# A nanobody against a Bacteroidales phosphohydrolase, swap by swap

The target is a phosphohydrolase from Bacteroidales; the binder is a nanobody.

Target sequence: MTKIVYAAGSVAHKLHTGQMDKGGNDYFESHLLKVASRGFDWKEKVVGFLHDASEDCDVTVEDVLRMLDAEISKVVENPEENWWEEWMEDIDVYPCEVTHSITDEEREELKNALNLLNHHTASSREEYIAHISENRLALRVKMHDLENNMDLTRIPQPTAKDFARVERYRREYEFLTNALHNCVSG

Starting nanobody: QVQLQESGGGLVQPGGSLRLSCAASGRTFDILVMGWFRQAPGKGREFVASIFFILGKTDYTDSVKGRFTISRDNAKNTMYLQMNNLKPEDTATYYCARIPGVRNTRDVSLYDHWGQGTQVTVSS

Nothing here is measured: the structures are computed, and each effect on binding is a prediction drawn from how a structure prediction model rated the interface.

## Val102→Tyr

Val102 sits in CDR3, the nanobody's third binding loop, where it packs against Leu15 on a target helix. The swap replaces a small, greasy side chain with a large aromatic one that carries a hydroxyl.

The mutant is far less likely to bind, by the model, so the starting design remains the running best. The model no longer settles on a reliable placement for the nanobody, which leaves no new contacts to read. Tyrosine's extra bulk is a likely reason, if the space beside Leu15 is tight.

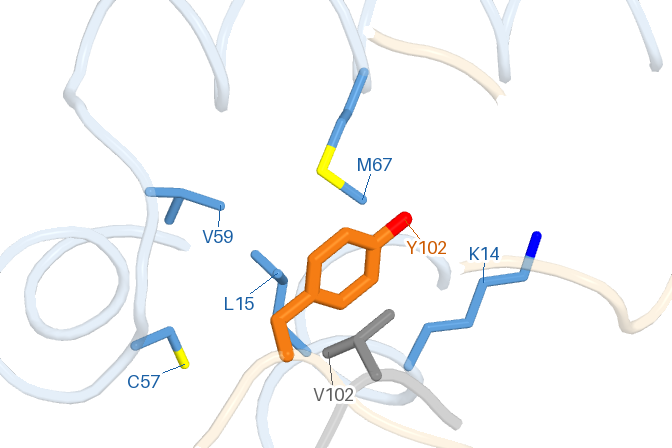
Val102→Tyr, with the old side chain in gray, the new one in orange, and target residues Lys14, Leu15, Cys57, Val59 and Met67 in blue. In every panel, a dashed line is a polar contact in that particular model; the description keeps to bonds found in a majority of the models.

## Leu55→Ile, Pro100→Gln, Asn104→Ser

Leu55, in CDR2, packs on the target's Asp63, Arg66 and Met67. Pro100 and Asn104, both in CDR3, have no steady contact with the target.

This mutant is predicted to strengthen binding, and all three swaps carry forward. Ile55 keeps its predecessor's three neighbors and adds a hydrogen bond from its own backbone to Arg66. Gln100 now lies against Thr17, while Ser104 only grazes Asp58. Nearby, the nanobody's Phe52 gains Val59, though Phe29 loses Lys74 and Glu81. Isoleucine is as greasy as leucine but differently branched, which may suit this patch; still, the three swaps arrive together, and the gain can't be assigned to any one of them.

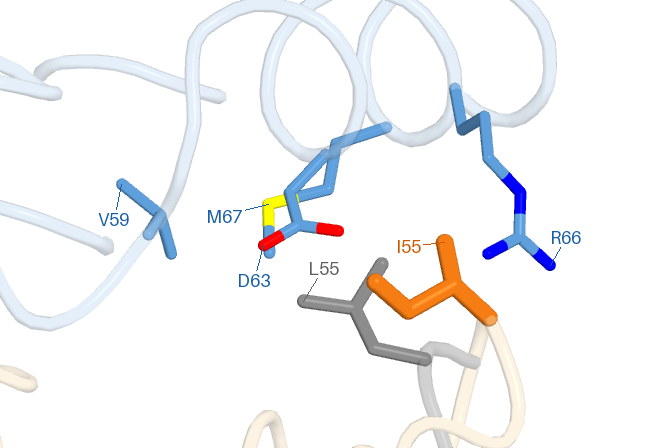
Leu55→Ile beside target residues Val59, Asp63, Arg66 and Met67.

## Gly101→Gln

Gly101, in CDR3, has only slight contact with Lys14, Leu15 and Thr17. Having no side chain, it offers the target little to hold.

By the model, the mutant is more likely to bind, and it becomes the running best. Gln101 packs on Gly18 in a target loop, and the nanobody's Thr105 now packs on Asp58. There is a price: Gln100 gives up Thr17, and Val102 loses a backbone-to-backbone hydrogen bond with Leu15. Because this swap is made alone, the predicted gain belongs to it, probably because glutamine supplies a side chain where there was none.

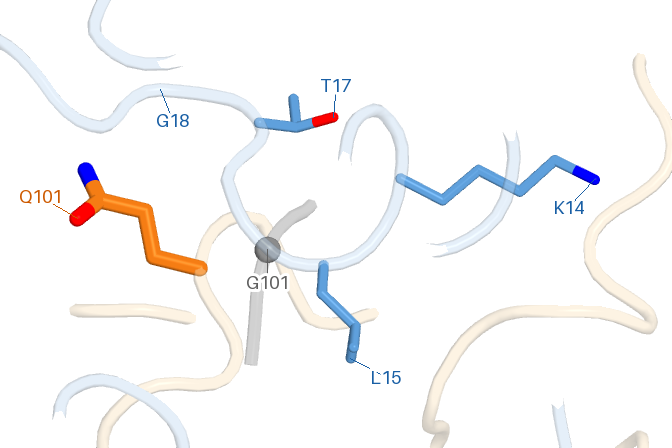
Gly101→Gln beside target residues Lys14, Leu15, Thr17 and Gly18.

## Ile55→Leu, Gln100→Lys, Val102→Phe

Ile55 packs on Asp63, Arg66 and Met67, and Gln100 just brushes Thr17. Val102 packs on Leu15 and now shares a backbone-to-backbone hydrogen bond with Asp58. The swaps restore the original leucine at 55, add a positive charge at 100 and put a large aromatic ring at 102.

Predicted binding drops sharply, and the running best stands. The nanobody loses its dependable placement, so the fate of each contact is unknown. Phenylalanine, like tyrosine, is much larger than valine, so crowding at 102 is a reasonable suspicion, but the trio doesn't isolate it.

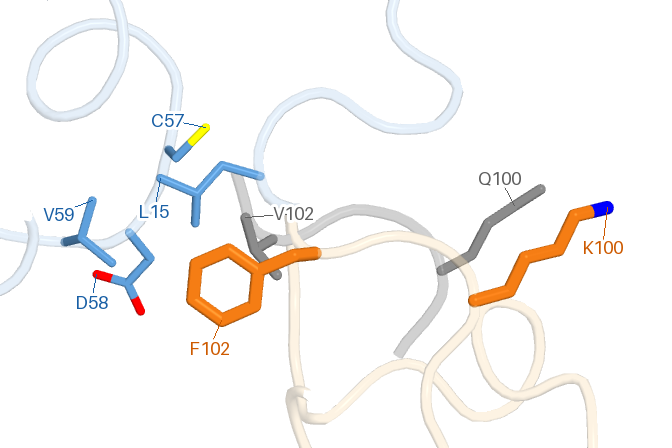
Val102→Phe and Gln100→Lys beside target residues Leu15, Cys57, Asp58 and Val59.

## Ile54→Leu, Ile55→Phe, Lys57→Asn

All three positions lie in CDR2. Ile54 lightly touches Ala70, and Ile55 holds its usual place against Asp63, Arg66 and Met67. Lys57 does more: its side chain hydrogen-bonds to the backbone of Asp58 and forms a salt bridge with Asp63.

The model rates this mutant far less likely to bind, and nothing carries forward. Again no trustworthy arrangement of the two proteins emerges. Asparagine has no charge, so it cannot replace lysine's salt bridge with Asp63; that may account for part of the loss, alongside whatever the other two swaps do.

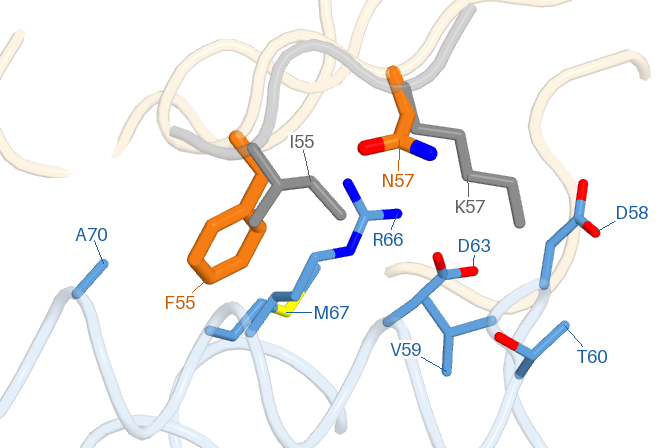
Ile55→Phe and Lys57→Asn, laid onto the earlier design's pose, beside target residues Asp58, Val59, Thr60, Asp63, Arg66, Met67 and Ala70.

## Val102→Tyr, on the improved background

The first swap returns, now with Ile55, Gln100, Gln101 and Ser104 in place. Val102 packs on Leu15 and pairs with Asp58 backbone to backbone.

The mutant is predicted to weaken binding, though less drastically than before, and the running best keeps Val102. This time the placement holds. Tyr102 reaches Lys14, Leu15 and Met67 and retains the link to Asp58, and Arg103 gains contacts with Thr17 and Gln19. Gln101, however, loses Gly18. More contacts do not mean a better prediction here; the larger side chain may disturb its neighbors in the loop.

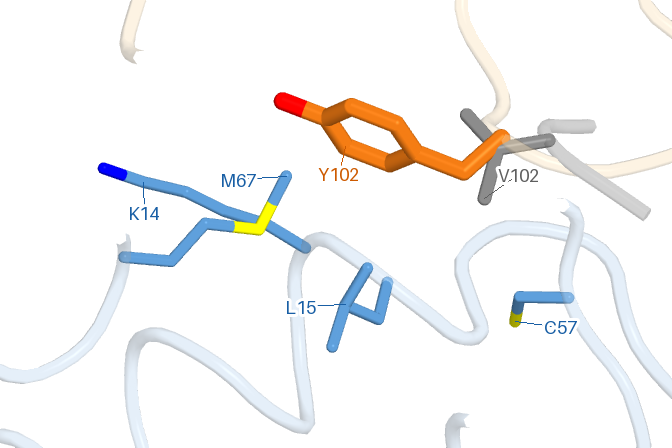
Val102→Tyr beside target residues Lys14, Leu15, Cys57 and Met67.

## Val102→Tyr, Thr105→Leu

Tyrosine at 102 is now paired with a second CDR3 swap. Thr105 packs on Asp58 and hydrogen-bonds to it through both backbone and side chain. Leucine is greasy and cannot make the side-chain bond.

The pair is less likely to bind, by the model, and neither swap is kept. Tyr102 packs on Lys14 and Leu15 and keeps its backbone link to Asp58. Leu105 retains the backbone hydrogen bond and the packing, but Lys57 loses its bond to the backbone of Asp58. Tyrosine alone already lowers the prediction on this background, so it may be to blame here too; leucine's share is unclear.

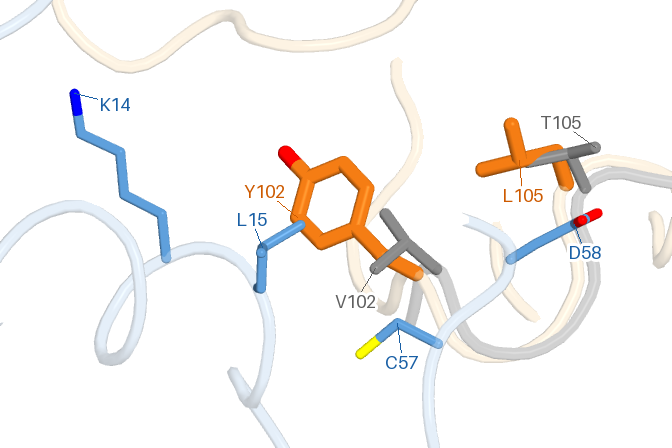
Val102→Tyr and Thr105→Leu beside target residues Lys14, Leu15, Cys57 and Asp58.

## Phe29→Glu, Arg103→Lys

Phe29, in CDR1, no longer has any steady target contact. Arg103, in CDR3, hovers near Asp56, Cys57 and Asp58 with only faint contact. One swap trades a greasy ring for a negative charge; the other exchanges one positive side chain for another.

This mutant is predicted to strengthen binding, and both swaps join the running best. The direct contacts hardly explain it: Glu29 still touches nothing steadily, and Lys103 is as loosely placed as the arginine was. Lysine does preserve a positive charge near two aspartates, which is sensible chemistry, but the source of the gain remains open.

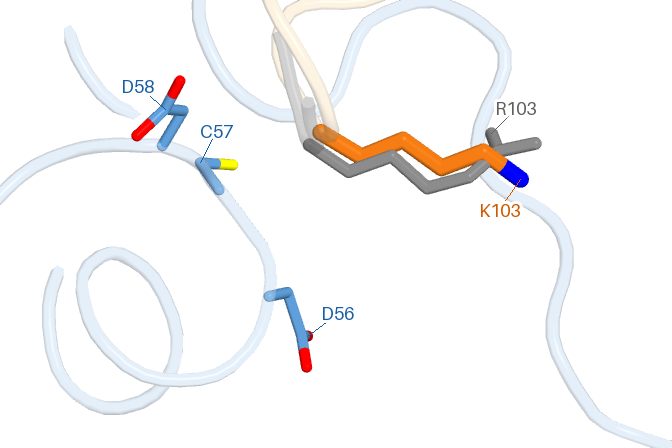
Arg103→Lys beside target residues Asp56, Cys57 and Asp58.

## Leu32→Tyr, Ile55→Arg, Ser104→Gly

Leu32, in CDR1, packs on Lys14, Leu15 and Met67. Ile55 packs on Asp63, Arg66 and Met67 and adds its backbone hydrogen bond to Arg66. Ser104 merely skims Asp58.

Predicted binding falls a long way, and the running best is unchanged. The model finds no dependable way to seat the mutant. Arginine at 55 brings a positive charge close to the target's own Arg66, a plausible source of repulsion, although the change at Leu32 could matter as well.

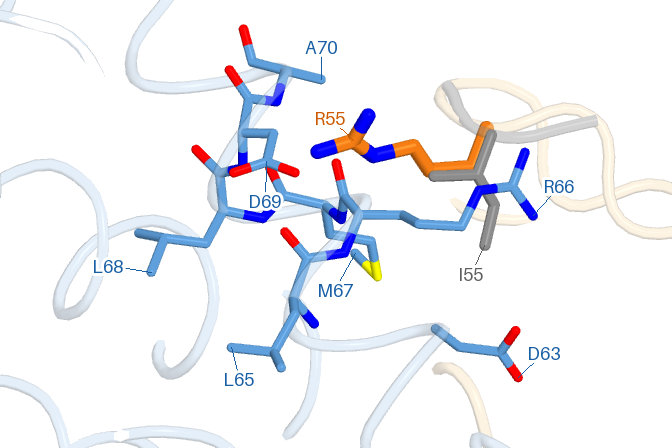
Ile55→Arg, laid onto the earlier design's pose, beside target residues Asp63, Leu65, Arg66, Met67, Leu68, Asp69 and Ala70.

## Val102→Tyr, Thr105→Leu, Ser109→Asp

The earlier pair comes back with a third CDR3 swap. Val102 now packs on both Leu15 and Cys57 and keeps its backbone pairing with Asp58. Thr105 still holds Asp58 through backbone and side chain, and Ser109 has no steady target contact.

By the model, this mutant is far less likely to bind, so all three swaps are dropped. Its placement is no longer reliable. Tyrosine's size at 102 remains a suspect, while the effect of the new negative charge at 109 cannot be separated out.

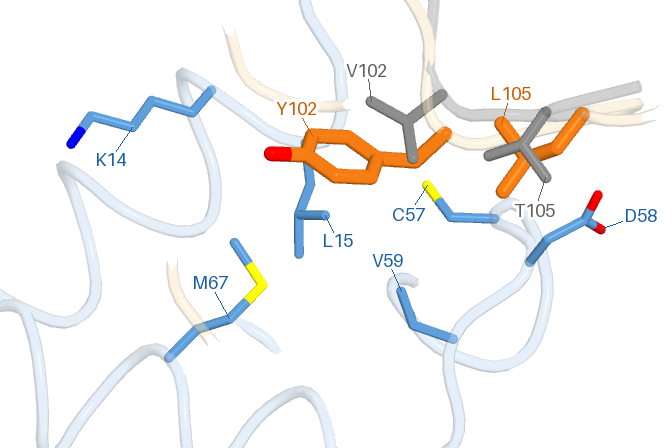
Val102→Tyr and Thr105→Leu beside target residues Lys14, Leu15, Cys57, Asp58, Val59 and Met67.

## Thr105→Leu

Here the CDR3 swap stands alone. Thr105 offers Asp58 a backbone hydrogen bond, a side-chain hydrogen bond and packing.

The prediction is essentially level with the running best, which keeps Thr105. Leu105 retains the backbone bond and the packing. The side-chain bond goes, as does Lys57's bond to the backbone of Asp58, but the nanobody's Asp59 also ceases to crowd Asp58 with a like charge. Those losses and that relief may roughly cancel.

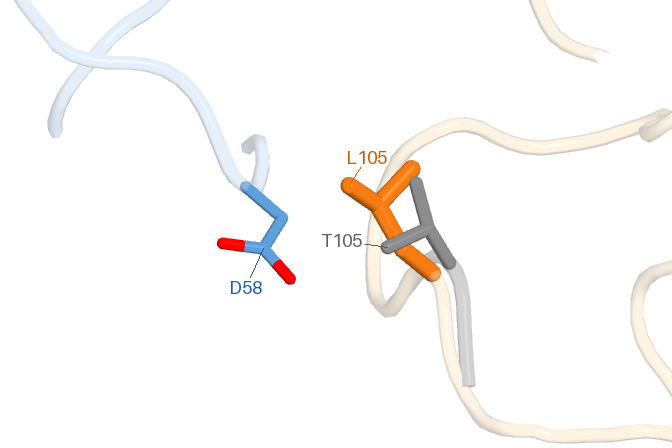
Thr105→Leu beside target residue Asp58.

## Phe52→Tyr, Ile55→Leu, Val102→Ile

Phe52, in CDR2, packs on Val59. Ile55 and Val102 keep the contacts described above. Each swap is modest: a hydroxyl added to a ring, a rebranched side chain, and one extra carbon.

The mutant is nevertheless predicted to weaken binding severely, and none of its swaps survives. Tyr52 keeps Val59 and gains a side-chain hydrogen bond to the backbone of Asp58. Leu55 holds all its contacts, while Ile102 loses only Cys57. Elsewhere, Lys57 loses its bond to Asp58 and its packing on Asp63. These changes don't fully explain so large a drop.

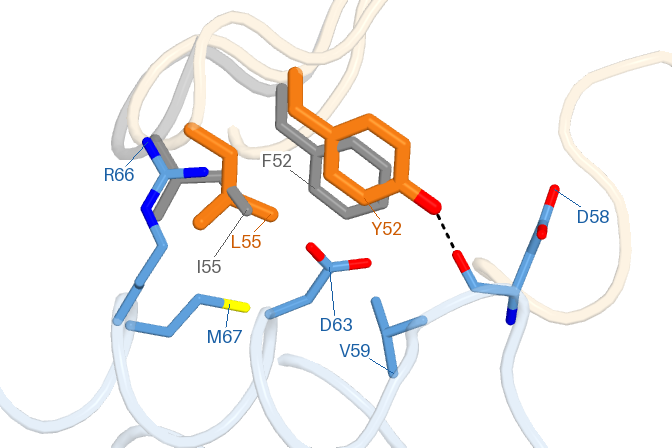
Ile55→Leu and Phe52→Tyr beside target residues Asp58, Val59, Asp63, Arg66 and Met67.

## Ile55→Leu, Ser104→Asn, Leu110→Ser

Ile55 is anchored on Asp63, Arg66 and Met67, with its backbone bonded to Arg66. Ser104 grazes Asp58, and Leu110, in CDR3, has no steady target contact.

This mutant is less likely to bind, by the model, and the running best stays put. Asn104 gains a backbone hydrogen bond to Asp58, yet Leu55 loses the one to Arg66, Leu32 loses Met67, and Lys57 loses its bond to Asp58. The lost contacts outnumber the new one, which may be why the prediction falls, but no single swap can be blamed.

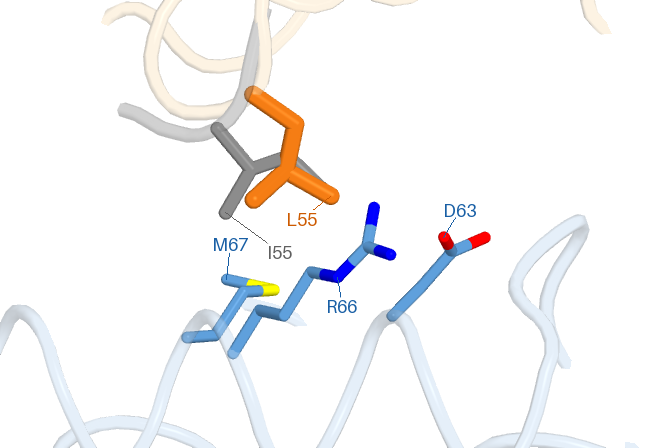
Ile55→Leu beside target residues Asp63, Arg66 and Met67.

## Lys57→Asn, Lys103→Tyr, Thr105→Lys

Lys57 bonds to the backbone of Asp58 and forms a salt bridge with Asp63. Lys103 loosely approaches Asp56, Cys57 and Asp58, and Thr105 holds Asp58.

Predicted binding collapses, and nothing carries forward. No credible placement remains. Two positive charges vanish near target aspartates and one appears at 105; losing the charge that pairs with Asp63 is a likely contributor, though not an isolated one.

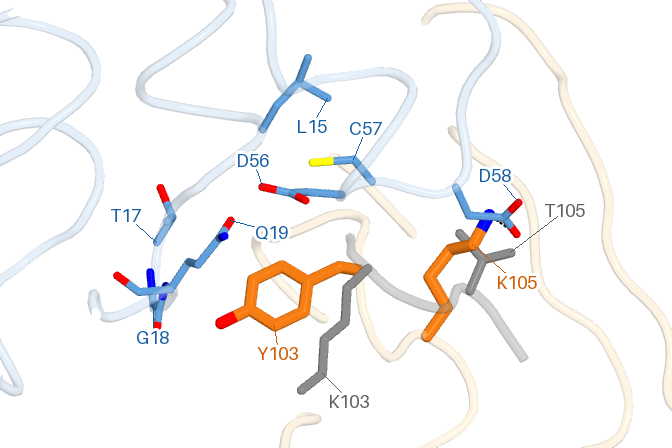
Lys103→Tyr and Thr105→Lys beside target residues Leu15, Thr17, Gly18, Gln19, Asp56, Cys57 and Asp58.

## Val102→Tyr, Thr105→Leu, on the current background

The same pair is now tried with Glu29 and Lys103 present. Val102 packs on Leu15 and Cys57, and Thr105 grips Asp58.

The mutant is far less likely to bind, by the model, and the running best stands. The nanobody remains in place: Tyr102 packs on Lys14 and Leu15 and keeps its backbone pairing, but loses Cys57. Leu105 only skims Asp58, and Leu32 loses Leu15. Since leucine at 105 is neutral by itself on this background, suspicion falls on tyrosine's bulk, or on the combination.

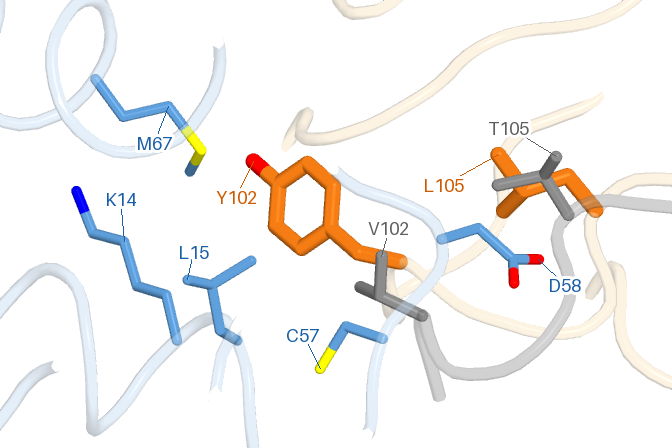
Val102→Tyr and Thr105→Leu beside target residues Lys14, Leu15, Cys57, Asp58 and Met67.

## Leu32→Val, Ile55→Glu

Leu32 packs on Lys14, Leu15 and Met67; Ile55 packs on Asp63, Arg66 and Met67. One swap shortens a greasy side chain, and the other introduces a negative charge.

This mutant is predicted to weaken binding greatly, and both swaps are discarded. The nanobody again has no settled position. Glutamate near Asp63 sets like charges close together, a probable handicap even with Arg66 nearby, while the shorter valine may add to the damage.

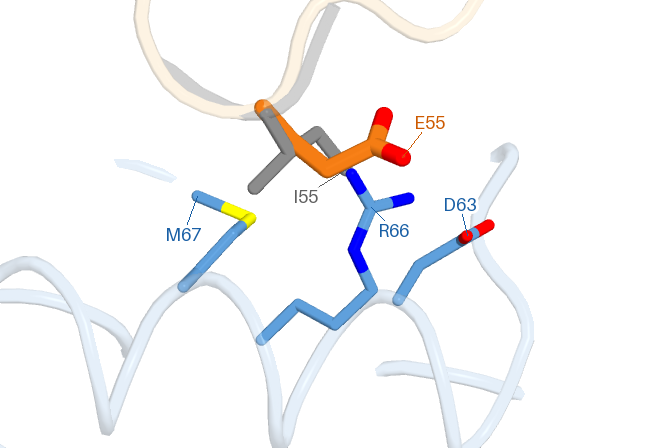
Ile55→Glu, laid onto the earlier design's pose, beside target residues Asp63, Arg66 and Met67.

## Ile54→Val, Thr105→Leu, Asp112→Ala

Ile54 lightly touches Lys14 and Ala70. Thr105 makes its familiar contacts with Asp58, and Asp112, in CDR3, has no steady target contact.

The mutant is more likely to bind, by the model, and all three swaps are carried forward. Val54 still brushes Ala70, and Leu105 keeps its backbone bond and packing on Asp58. Ala112 touches nothing steadily. Leucine alone makes no real difference, so the gain presumably needs Val54, Ala112 or a combination; the contacts don't say which.

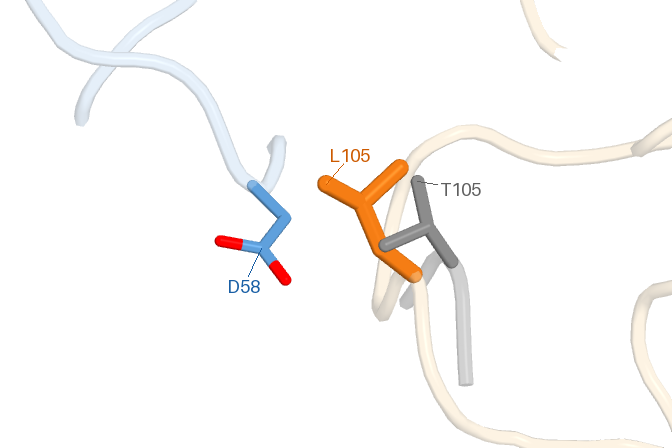
Thr105→Leu beside target residue Asp58.

## The final design

That last mutant is the overall best, and its predicted binding is far stronger than the starting design's.

Final nanobody: QVQLQESGGGLVQPGGSLRLSCAASGRTEDILVMGWFRQAPGKGREFVASIFFVIGKTDYTDSVKGRFTISRDNAKNTMYLQMNNLKPEDTATYYCARIQQVKSLRDVSLYAHWGQGTQVTVSS

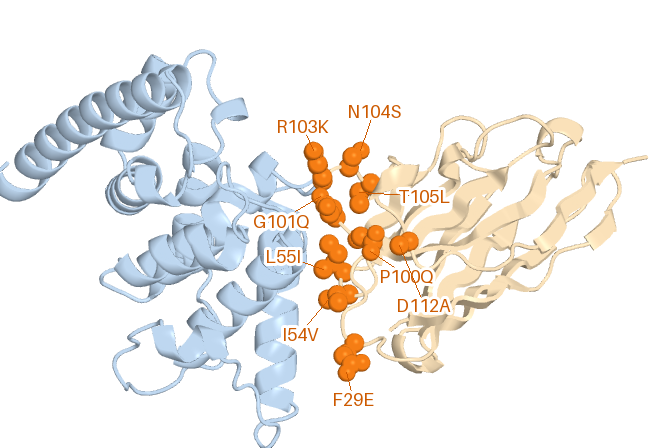
The whole final complex, with the target in pale blue, the nanobody in pale orange, and the side chains that differ from the start shown as orange spheres.

## What this target wants from a binder

The predictions favor a greasy center with charge at its edge. Leu32, Phe52, Ile55 and Val102 cover the target's Leu15, Cys57, Val59 and Met67, along with the nonpolar parts of its charged neighbors.

Position 102 favors a small, nonpolar side chain. Tyrosine lowers the prediction whether alone or in company; phenylalanine and isoleucine also fail, but only within groups. Position 55 favors isoleucine. Leucine, phenylalanine, arginine and glutamate all appear in losing mutants, always with other swaps, so the case against each is suggestive rather than settled. Leu32 and Phe52 are best left alone on similarly mixed evidence.

Position 57 favors a positive charge facing Asp63; both mutants with asparagine there fare badly, again in company. Lysine at 103 fits the acidic surroundings of Asp56 and Asp58, though its own benefit is unproven. At 101, glutamine has the clearest support, since it improves the prediction by itself. Position 105 tolerates threonine or leucine, with the backbone bond to Asp58 preserved in both.

The main things to avoid are bulky rings at 102, charges at 55 and the loss of lysine at 57. It is also unwise to judge a swap by its contacts alone: several mutants keep or gain contacts and are still predicted to bind less well.